Changing a minibinder against a bacterial acylphosphatase

The target is a bacterial acylphosphatase: MQIKDNEGGQGGLLKALHIKVAGRVQGVWFRAGTQKAAQDLDLAGWVRNMPDGAVEIHIQGEKTSVDRLLSWCYHGSCGARVDKVDFNETEVDPLLKGFSIRY

The starting minibinder is: SRAERALKRLKKLFKKVEGKIKDLDAAQLMAMSEKFDKTFEAAIKAGDLEAAKEVIELVQRFIKRMAASPADGKAEYLQELRYFLEMQEEAAAQ

In silico complex, binder last:
């Protein structure tokens, strides 16, 4: 019955979000700003431009830091106009290290 | 190639504005950022490392010309360009 690790159900210290940011967010250094913010918060994950003009983010790490990165997404880089932020909790990927831009 | 054509256009635009970078307004600065960003992405997607390096060099020169003026109102924009360069230094360290 205790097939899960001793951290079973404890994932409360770690959090992962999938985030989609809509607006004028491509061509305005949004991805670079996301990476910098994530690095400053010691978060892992990735960010990429989507074909529909949005930016897609996977972010994971300490719960408070993840929430702070999410808050940053509502404002973004200085040239961005953020119209909508959609997010949901997702699985932590234990193989991810660091934060990268995916092309 | 698409990356080479984009780089040519970027270089032509850069030459046109190089002498007046301190005087560019916010819309013109955003247009420059868009061209830097899209040209760099095209170069990376094409595997054209020489074009990617040339974009980096143009961004460095753009920063240098802007930084020569202590003008307010552009510090945040300049910082975002510096973030781009930090990403490239980190990639090169791998």
């Amino acid at each position: 019955m205790q097939i899960k690790d001793n951290e079973g159900g404890q994932g409360g210290l770690l959090k992962a979000l999938h985030i989609k940011v809509a607006g004028r967010v491509q061509g305005v250094w949004f991805r670079a700003g996301t990476q910098k913010a994530a690095q400053d918060l010691d978060l892992a994950g990735w960010v990429r431009n989507m074909p529909d003009g949005a930016v897609e983010i996977h972010i994971q790490g300490e719960k408070t830091s993840v929430d702070r990165l999410l808050s940053w997404c509502y404002h973004g880089s200085c040239g961005a106009r953020v119209d909508k932020v959609d997010f949901n909790e997702t699985e932590v990927d234990p193989l991810l290290k660091g934060f990268s831009i995916r092309y | 190639s698409r990356a080479e054509r984009a780089l040519k256009r970027l270089k032509k635009l850069f030459k046109k504005v190089e002498g007046k970078i301190k005087d560019l307004d916010a819309a013109q600065l955003m247009a420059m950022s868009e061209k830097f960003d899209k040209t760099f992405e095209a170069a990376i997607k094409a595997g054209d490392l020489e074009a990617a390096k040339e974009v980096i060099e143009l961004v460095q020169r753009f920063i240098k010309r802007m930084a020569a003026s202590p003008a307010d109102g552009k510090a945040e924009y300049l910082q975002e360009l510096r973030y781009f360069l930090e990403m490239q230094e980190e990639a090169a360290a791998q």

All structures and binding outcomes here come from computational prediction, and none is measured.

As a result of F40M/I44L/Y77E/E86L, much of the predicted affinity is lost relative to the starting design, our baseline. In that design, F40 and I44 of binder helix 2 rest against target Y103. On helix 4, Y77 grazes target C78 and E86 forms a salt bridge with target K36. Leucine cannot keep that charge pair, but the mutant has no reliable pose, and no single substitution can be blamed.

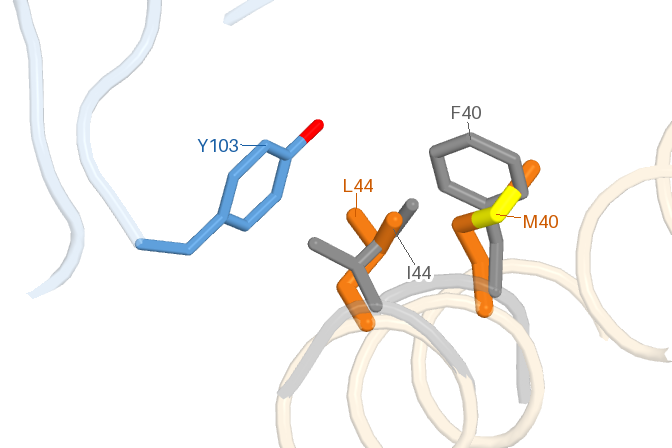
I44L and F40M near target Y103, with the mutant laid onto the baseline pose, old side chains in gray, new ones in orange and target residues in blue. In every panel, a dashed line is a polar contact in that particular model; only those that persist from model to model count as bonds in the text.

Given I44M/Y83N, the model would expect roughly unaltered binding. Methionine takes over isoleucine's contact with target Y103, and asparagine lies against target K36 as tyrosine did. Binder E34 and E80 slip away from target G27 and W29, respectively, at no evident cost. The baseline stays.

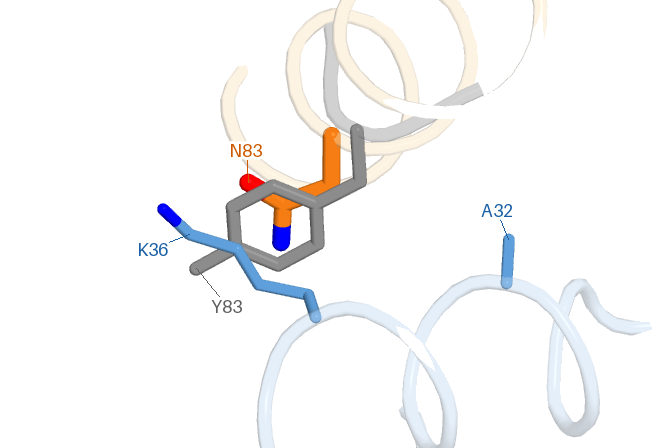
Y83N with target A32 and K36.

M30D/S33V/E34N/E80Q, compared with the baseline, is predicted to reduce affinity sharply, and the mutant finds no dependable pose. The original residues all face target loops: M30 touches R24 and G79, S33 hydrogen bonds to W29, and E34 makes a backbone hydrogen bond with G27. Binder E80 lies against target W29, S77 and C78 and hydrogen bonds to the C78 backbone. Any of these interactions could be disturbed.

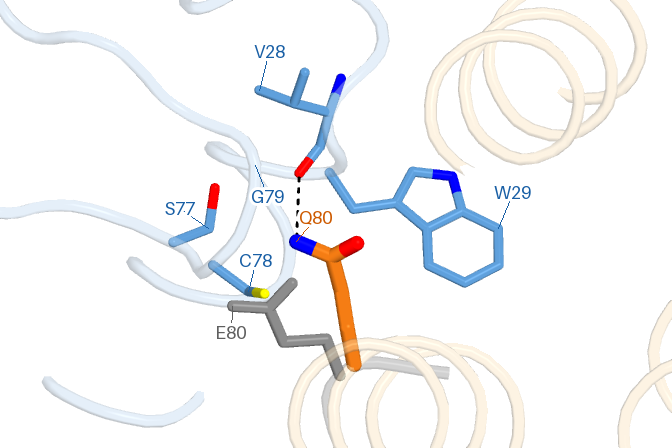
E80Q with target V28, W29 and S77 through G79.

E76Y/E80A seems to diminish predicted affinity greatly, again leaving the placement uncertain. Both glutamates sit on helix 4 against target C78. An alanine side chain cannot make E80's hydrogen bond, which is a plausible cause, though the bulky tyrosine at 76 may also contribute.

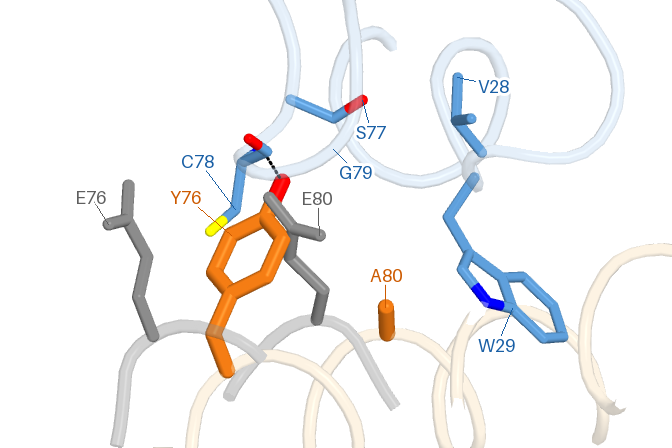
E80A and E76Y with target V28, W29 and S77 through G79.

M30F/E41D/I44M/Y83N in the binder is expected to raise affinity, and this mutant becomes the baseline. F30 keeps methionine's contact with target G79 but not R24. The shorter D41 retains the salt bridge to target R31 and now also nestles against it, while M44 and N83 keep their partners. Nearby, binder D37 gains hydrogen bonds to the backbone of target V28 and W29. Since I44M/Y83N made little difference alone, the gain probably involves M30F, E41D or both.

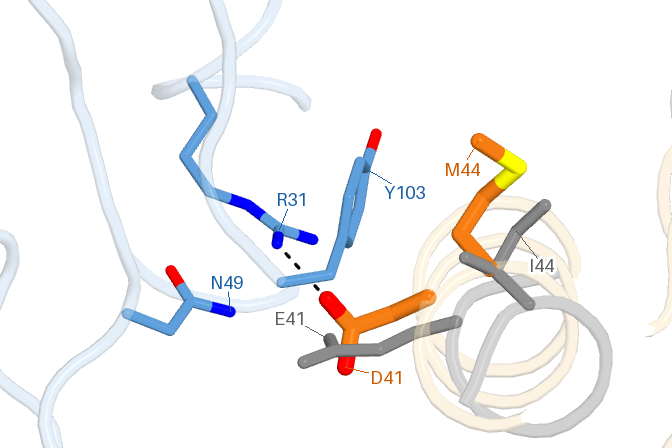
E41D and I44M with target R31, N49 and Y103.

Predicted affinity following F84V, with the new baseline as reference, decreases steeply. F84 on helix 4 presses against target W29, and with valine there the model cannot place the binder convincingly. This lone substitution suggests that a short, branched side chain cannot supply the surface that the phenyl ring offers the tryptophan.

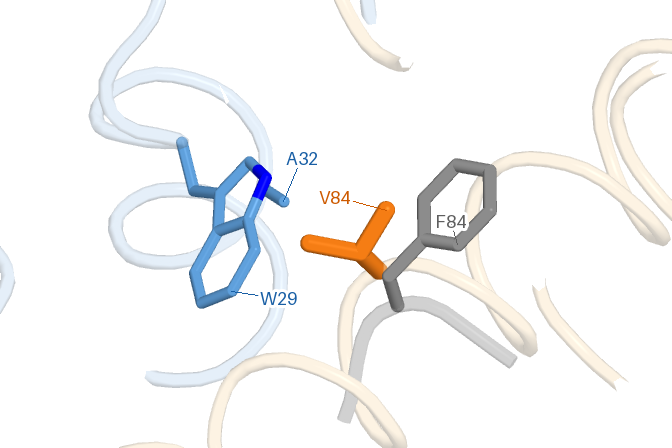
F84V with target W29 and A32.

As a result of F40I/E90D, predicted affinity is lost, and the baseline holds. F40 only brushes target Y103, and isoleucine makes no lasting target contact. At binder position 90, glutamate and aspartate both just skim target Q39. Such faint contacts do little to explain the drop.

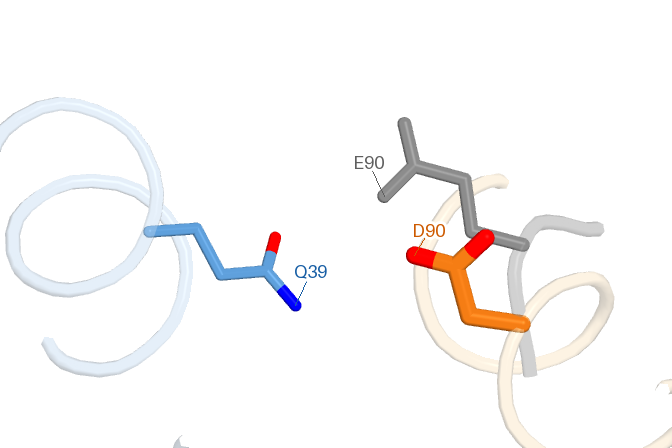
E90D with target Q39.

Given F30S/S33A/E80R/M87V, the model would expect greatly diminished binding, with no settled pose. In the baseline, F30 covers target G79, S33 hydrogen bonds to target W29, and M87 spans Q35, K36 and Q39 on the target helix. All become smaller, while the acid that binds the backbone of target C78 becomes a long, positive arginine. Lost packing and reversed charge are both candidate causes.

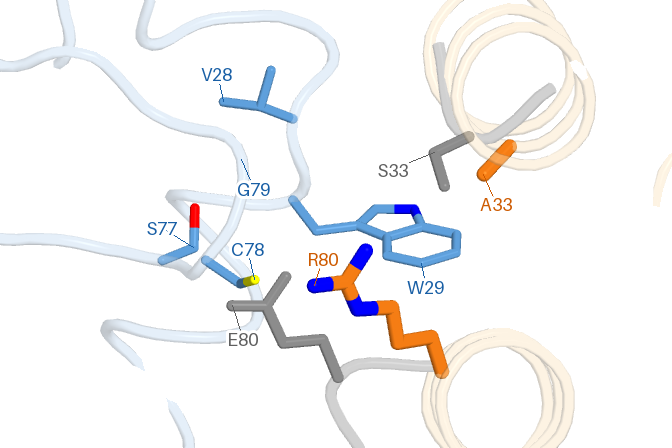
E80R and S33A with target V28, W29 and S77 through G79.

F30W, compared with the baseline, is predicted to reduce affinity. Where phenylalanine touches target G79, tryptophan also reaches V28, W29 and C78, and binder Y77 and E80 gain contact with target W29. However, binder S33 loses its hydrogen bond to W29, F36 leaves that same residue, and D37 lets go of the target V28 backbone. The larger ring may unsettle its neighbors, so touching more of the target need not help.

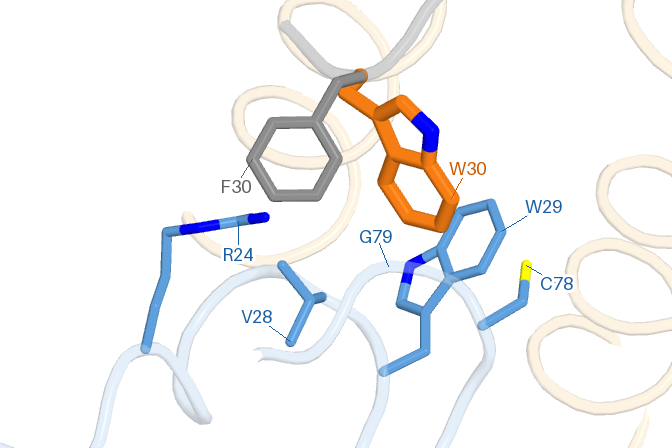
F30W with target R24, V28, W29, C78 and G79.

F30L/S33F/E76G/F84M seems to diminish predicted affinity drastically, and no credible pose emerges. It removes the rings facing target G79 and W29, strips away the side chain that position 76 lays on target C78, and puts a bulky ring where serine hydrogen bonds to W29. Crowding at 33 or losing F84 could each be responsible.

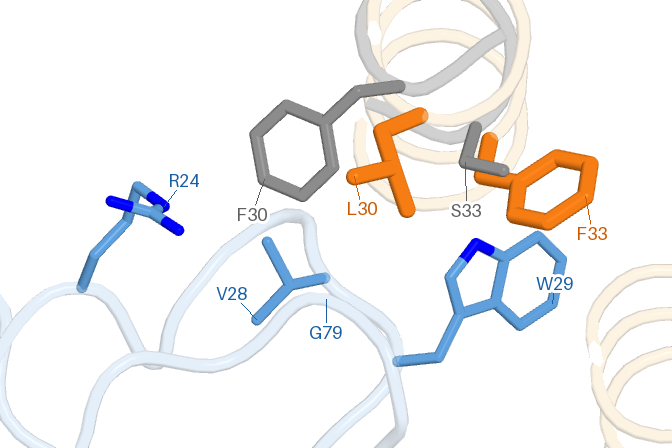
S33F and F30L with target R24, V28, W29 and G79.

S33G/E76K in the binder is expected to raise affinity substantially, making this the baseline. Glycine replaces serine's side-chain contact with target W29 by a hydrogen bond from the binder backbone. Lysine rests on target C78 as glutamate did. Binder Y77 and E80 now meet target W29, and F84 reaches target A32, although F36 leaves W29 and D37 loses its bonds to the V28 and W29 backbone. Removing the serine side chain may let the tryptophan settle closer, but the two substitutions are not tested separately.

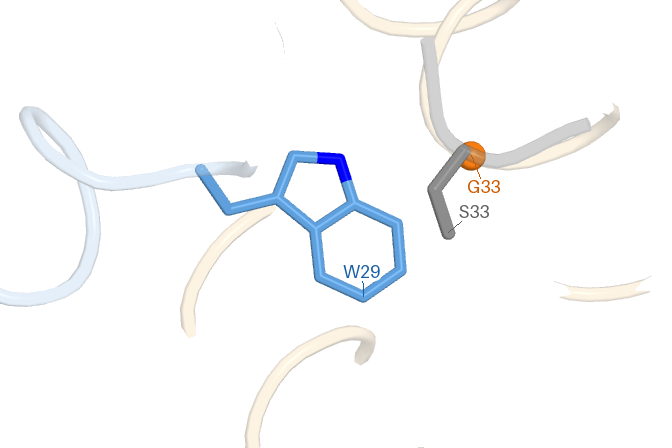
S33G with target W29.

Predicted affinity following K76R/E80R/F84H/E86T, measured against that baseline in the model, decreases heavily, and the pose becomes unreliable. Arginine keeps the charge at 76, beside target C78, and E86 only grazes target K36 and Q39. The likelier culprits are the loss of E80, with its bond to the C78 backbone, and the smaller, more polar histidine where F84 covers target W29 and A32.

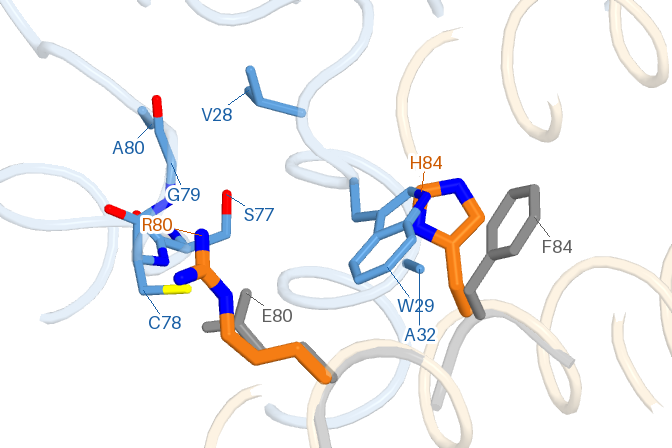
E80R and F84H with target W29, A32, C78 and neighboring residues, the mutant laid onto the baseline pose.

As a result of F36L, predicted affinity is gained, and the substitution is carried forward. In the baseline, this helix 2 phenylalanine has no consistent target contact, whereas leucine sits against target W29. Binder E34 returns to target G27, and D37 recovers its hydrogen bonds to the V28 and W29 backbone, while a few contacts elsewhere fade, including binder D41 with target Y103. The smaller hydrophobic side chain probably fits better beside the tryptophan.

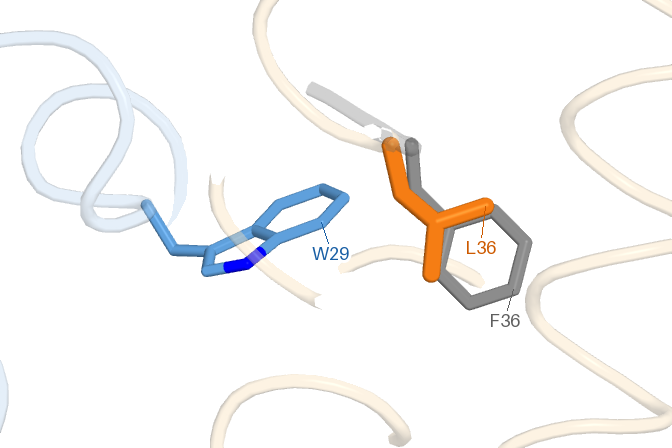
F36L with target W29.

Given K76H, the model would expect essentially unaltered binding. Lysine lies against target C78, while histidine hardly reaches it. Neither close packing nor a full positive charge appears essential here, and the baseline keeps its lysine.

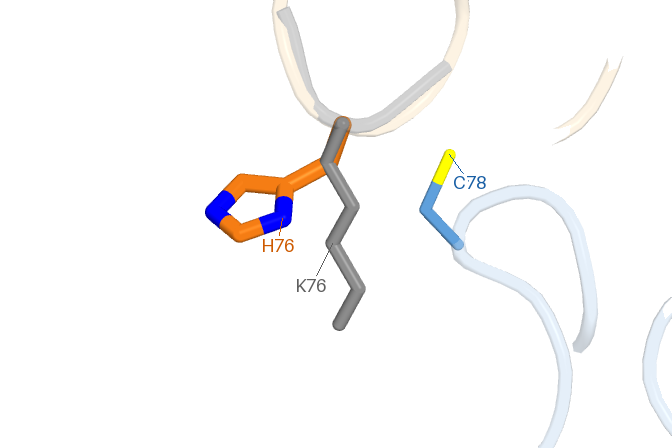
K76H with target C78.

G33E, compared with the baseline, is predicted to reduce affinity severely. Glutamate pushes against target V28 and W29, and glycine's backbone hydrogen bond to W29 disappears. Binder E34 loses target G27, and D37 loses its bonds to the V28 and W29 backbone. Gains elsewhere, including a salt bridge from binder E86 to target K36, do not compensate. There seems to be little room for a long, charged side chain at 33.

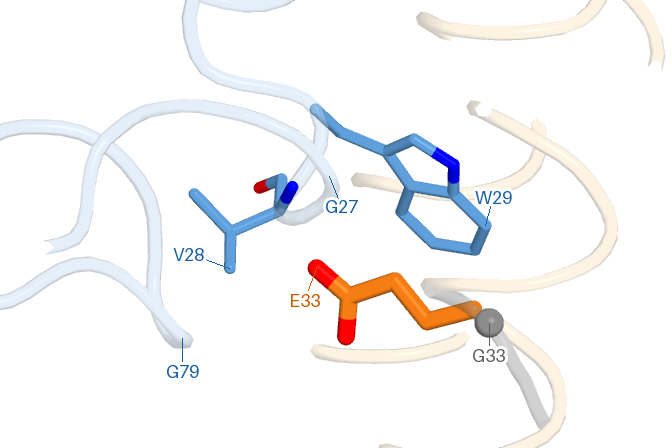
G33E with target G27, V28, W29 and G79.

M44W/E80Y seems to diminish predicted affinity considerably. Tryptophan touches target Y103 just as methionine does. Tyrosine, though, gives up E80's bond to the target C78 backbone and lies against A32, G33 and S77 of the target. Around target W29, binder V59 and Y77 make new interactions while L36 loses contact, and binder F84 leaves target A32. This rearrangement points toward E80Y, without isolating it.

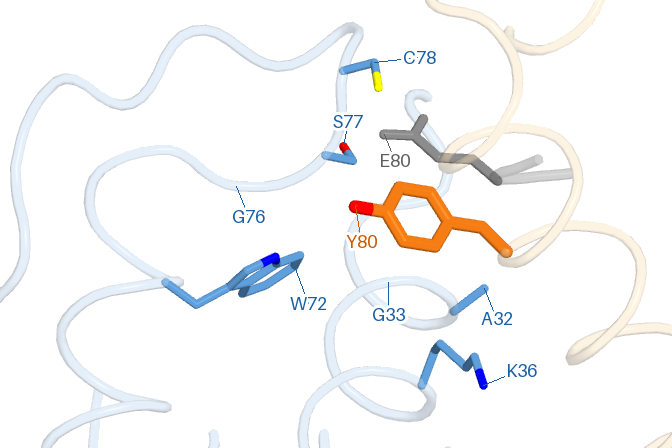
E80Y with target A32, G33, S77, C78 and neighboring residues.

D37S/K45W in the binder is expected to lower affinity by a wide margin. D37 hydrogen bonds to the backbone of target G27, V28 and W29 and forms a salt bridge with R31. Serine still touches G27 and W29 but makes none of those bonds, and binder G33 loses its own bond to W29. W45 keeps lysine's contact with target Y103, so the missing carboxylate is the more likely cause.

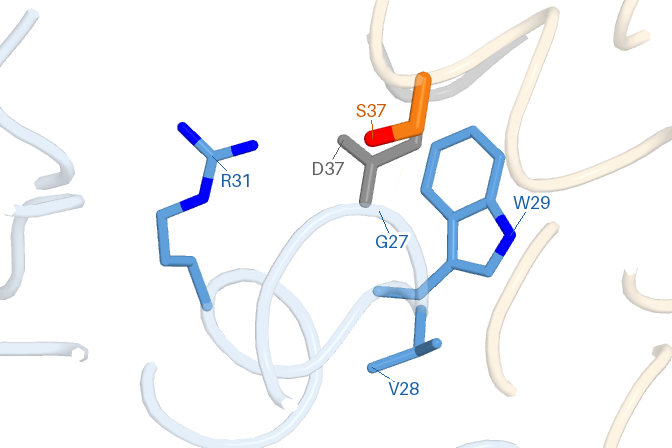
D37S with target G27, V28, W29 and R31.

The best design is therefore the F36L mutant, which carries M30F/S33G/F36L/E41D/I44M/E76K/Y83N overall. It has a confidently modelled interface and is predicted to bind far better than the starting design.

Its sequence is: SRAERALKRLKKLFKKVEGKIKDLDAAQLFAMGEKLDKTFDAAMKAGDLEAAKEVIELVQRFIKRMAASPADGKAKYLQELRNFLEMQEEAAAQ

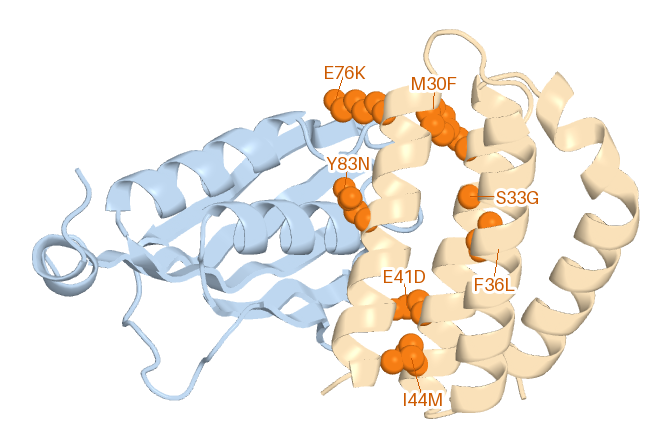
The final complex, with the target in pale blue, the binder in pale orange and side chains that differ from the start as orange spheres.

The predictions favor a binder that fits closely around target W29, with glycine at 33, leucine at 36 and phenylalanine at 84, joined by Y77 and L81. At 30, beside target C78 and G79, they prefer phenylalanine to tryptophan. They also favor well-placed acids: D37 for the target's G27 to W29 backbone and R31, an acid at 41 for R31, and E80 for the C78 backbone. Every mutant that replaces D37 or E80 fares much worse, though each carries other substitutions too.

At the edges, binder F40, M44 and K45 meet target Y103, and M87 lies along the target helix. Positions 44, 76 and 83 appear to tolerate some variety. The changes to avoid are a long, charged side chain at 33, a small one at 84, an oversized ring at 30 and, probably, any that trades the hydrogen bonds of D37 or E80 for packing alone.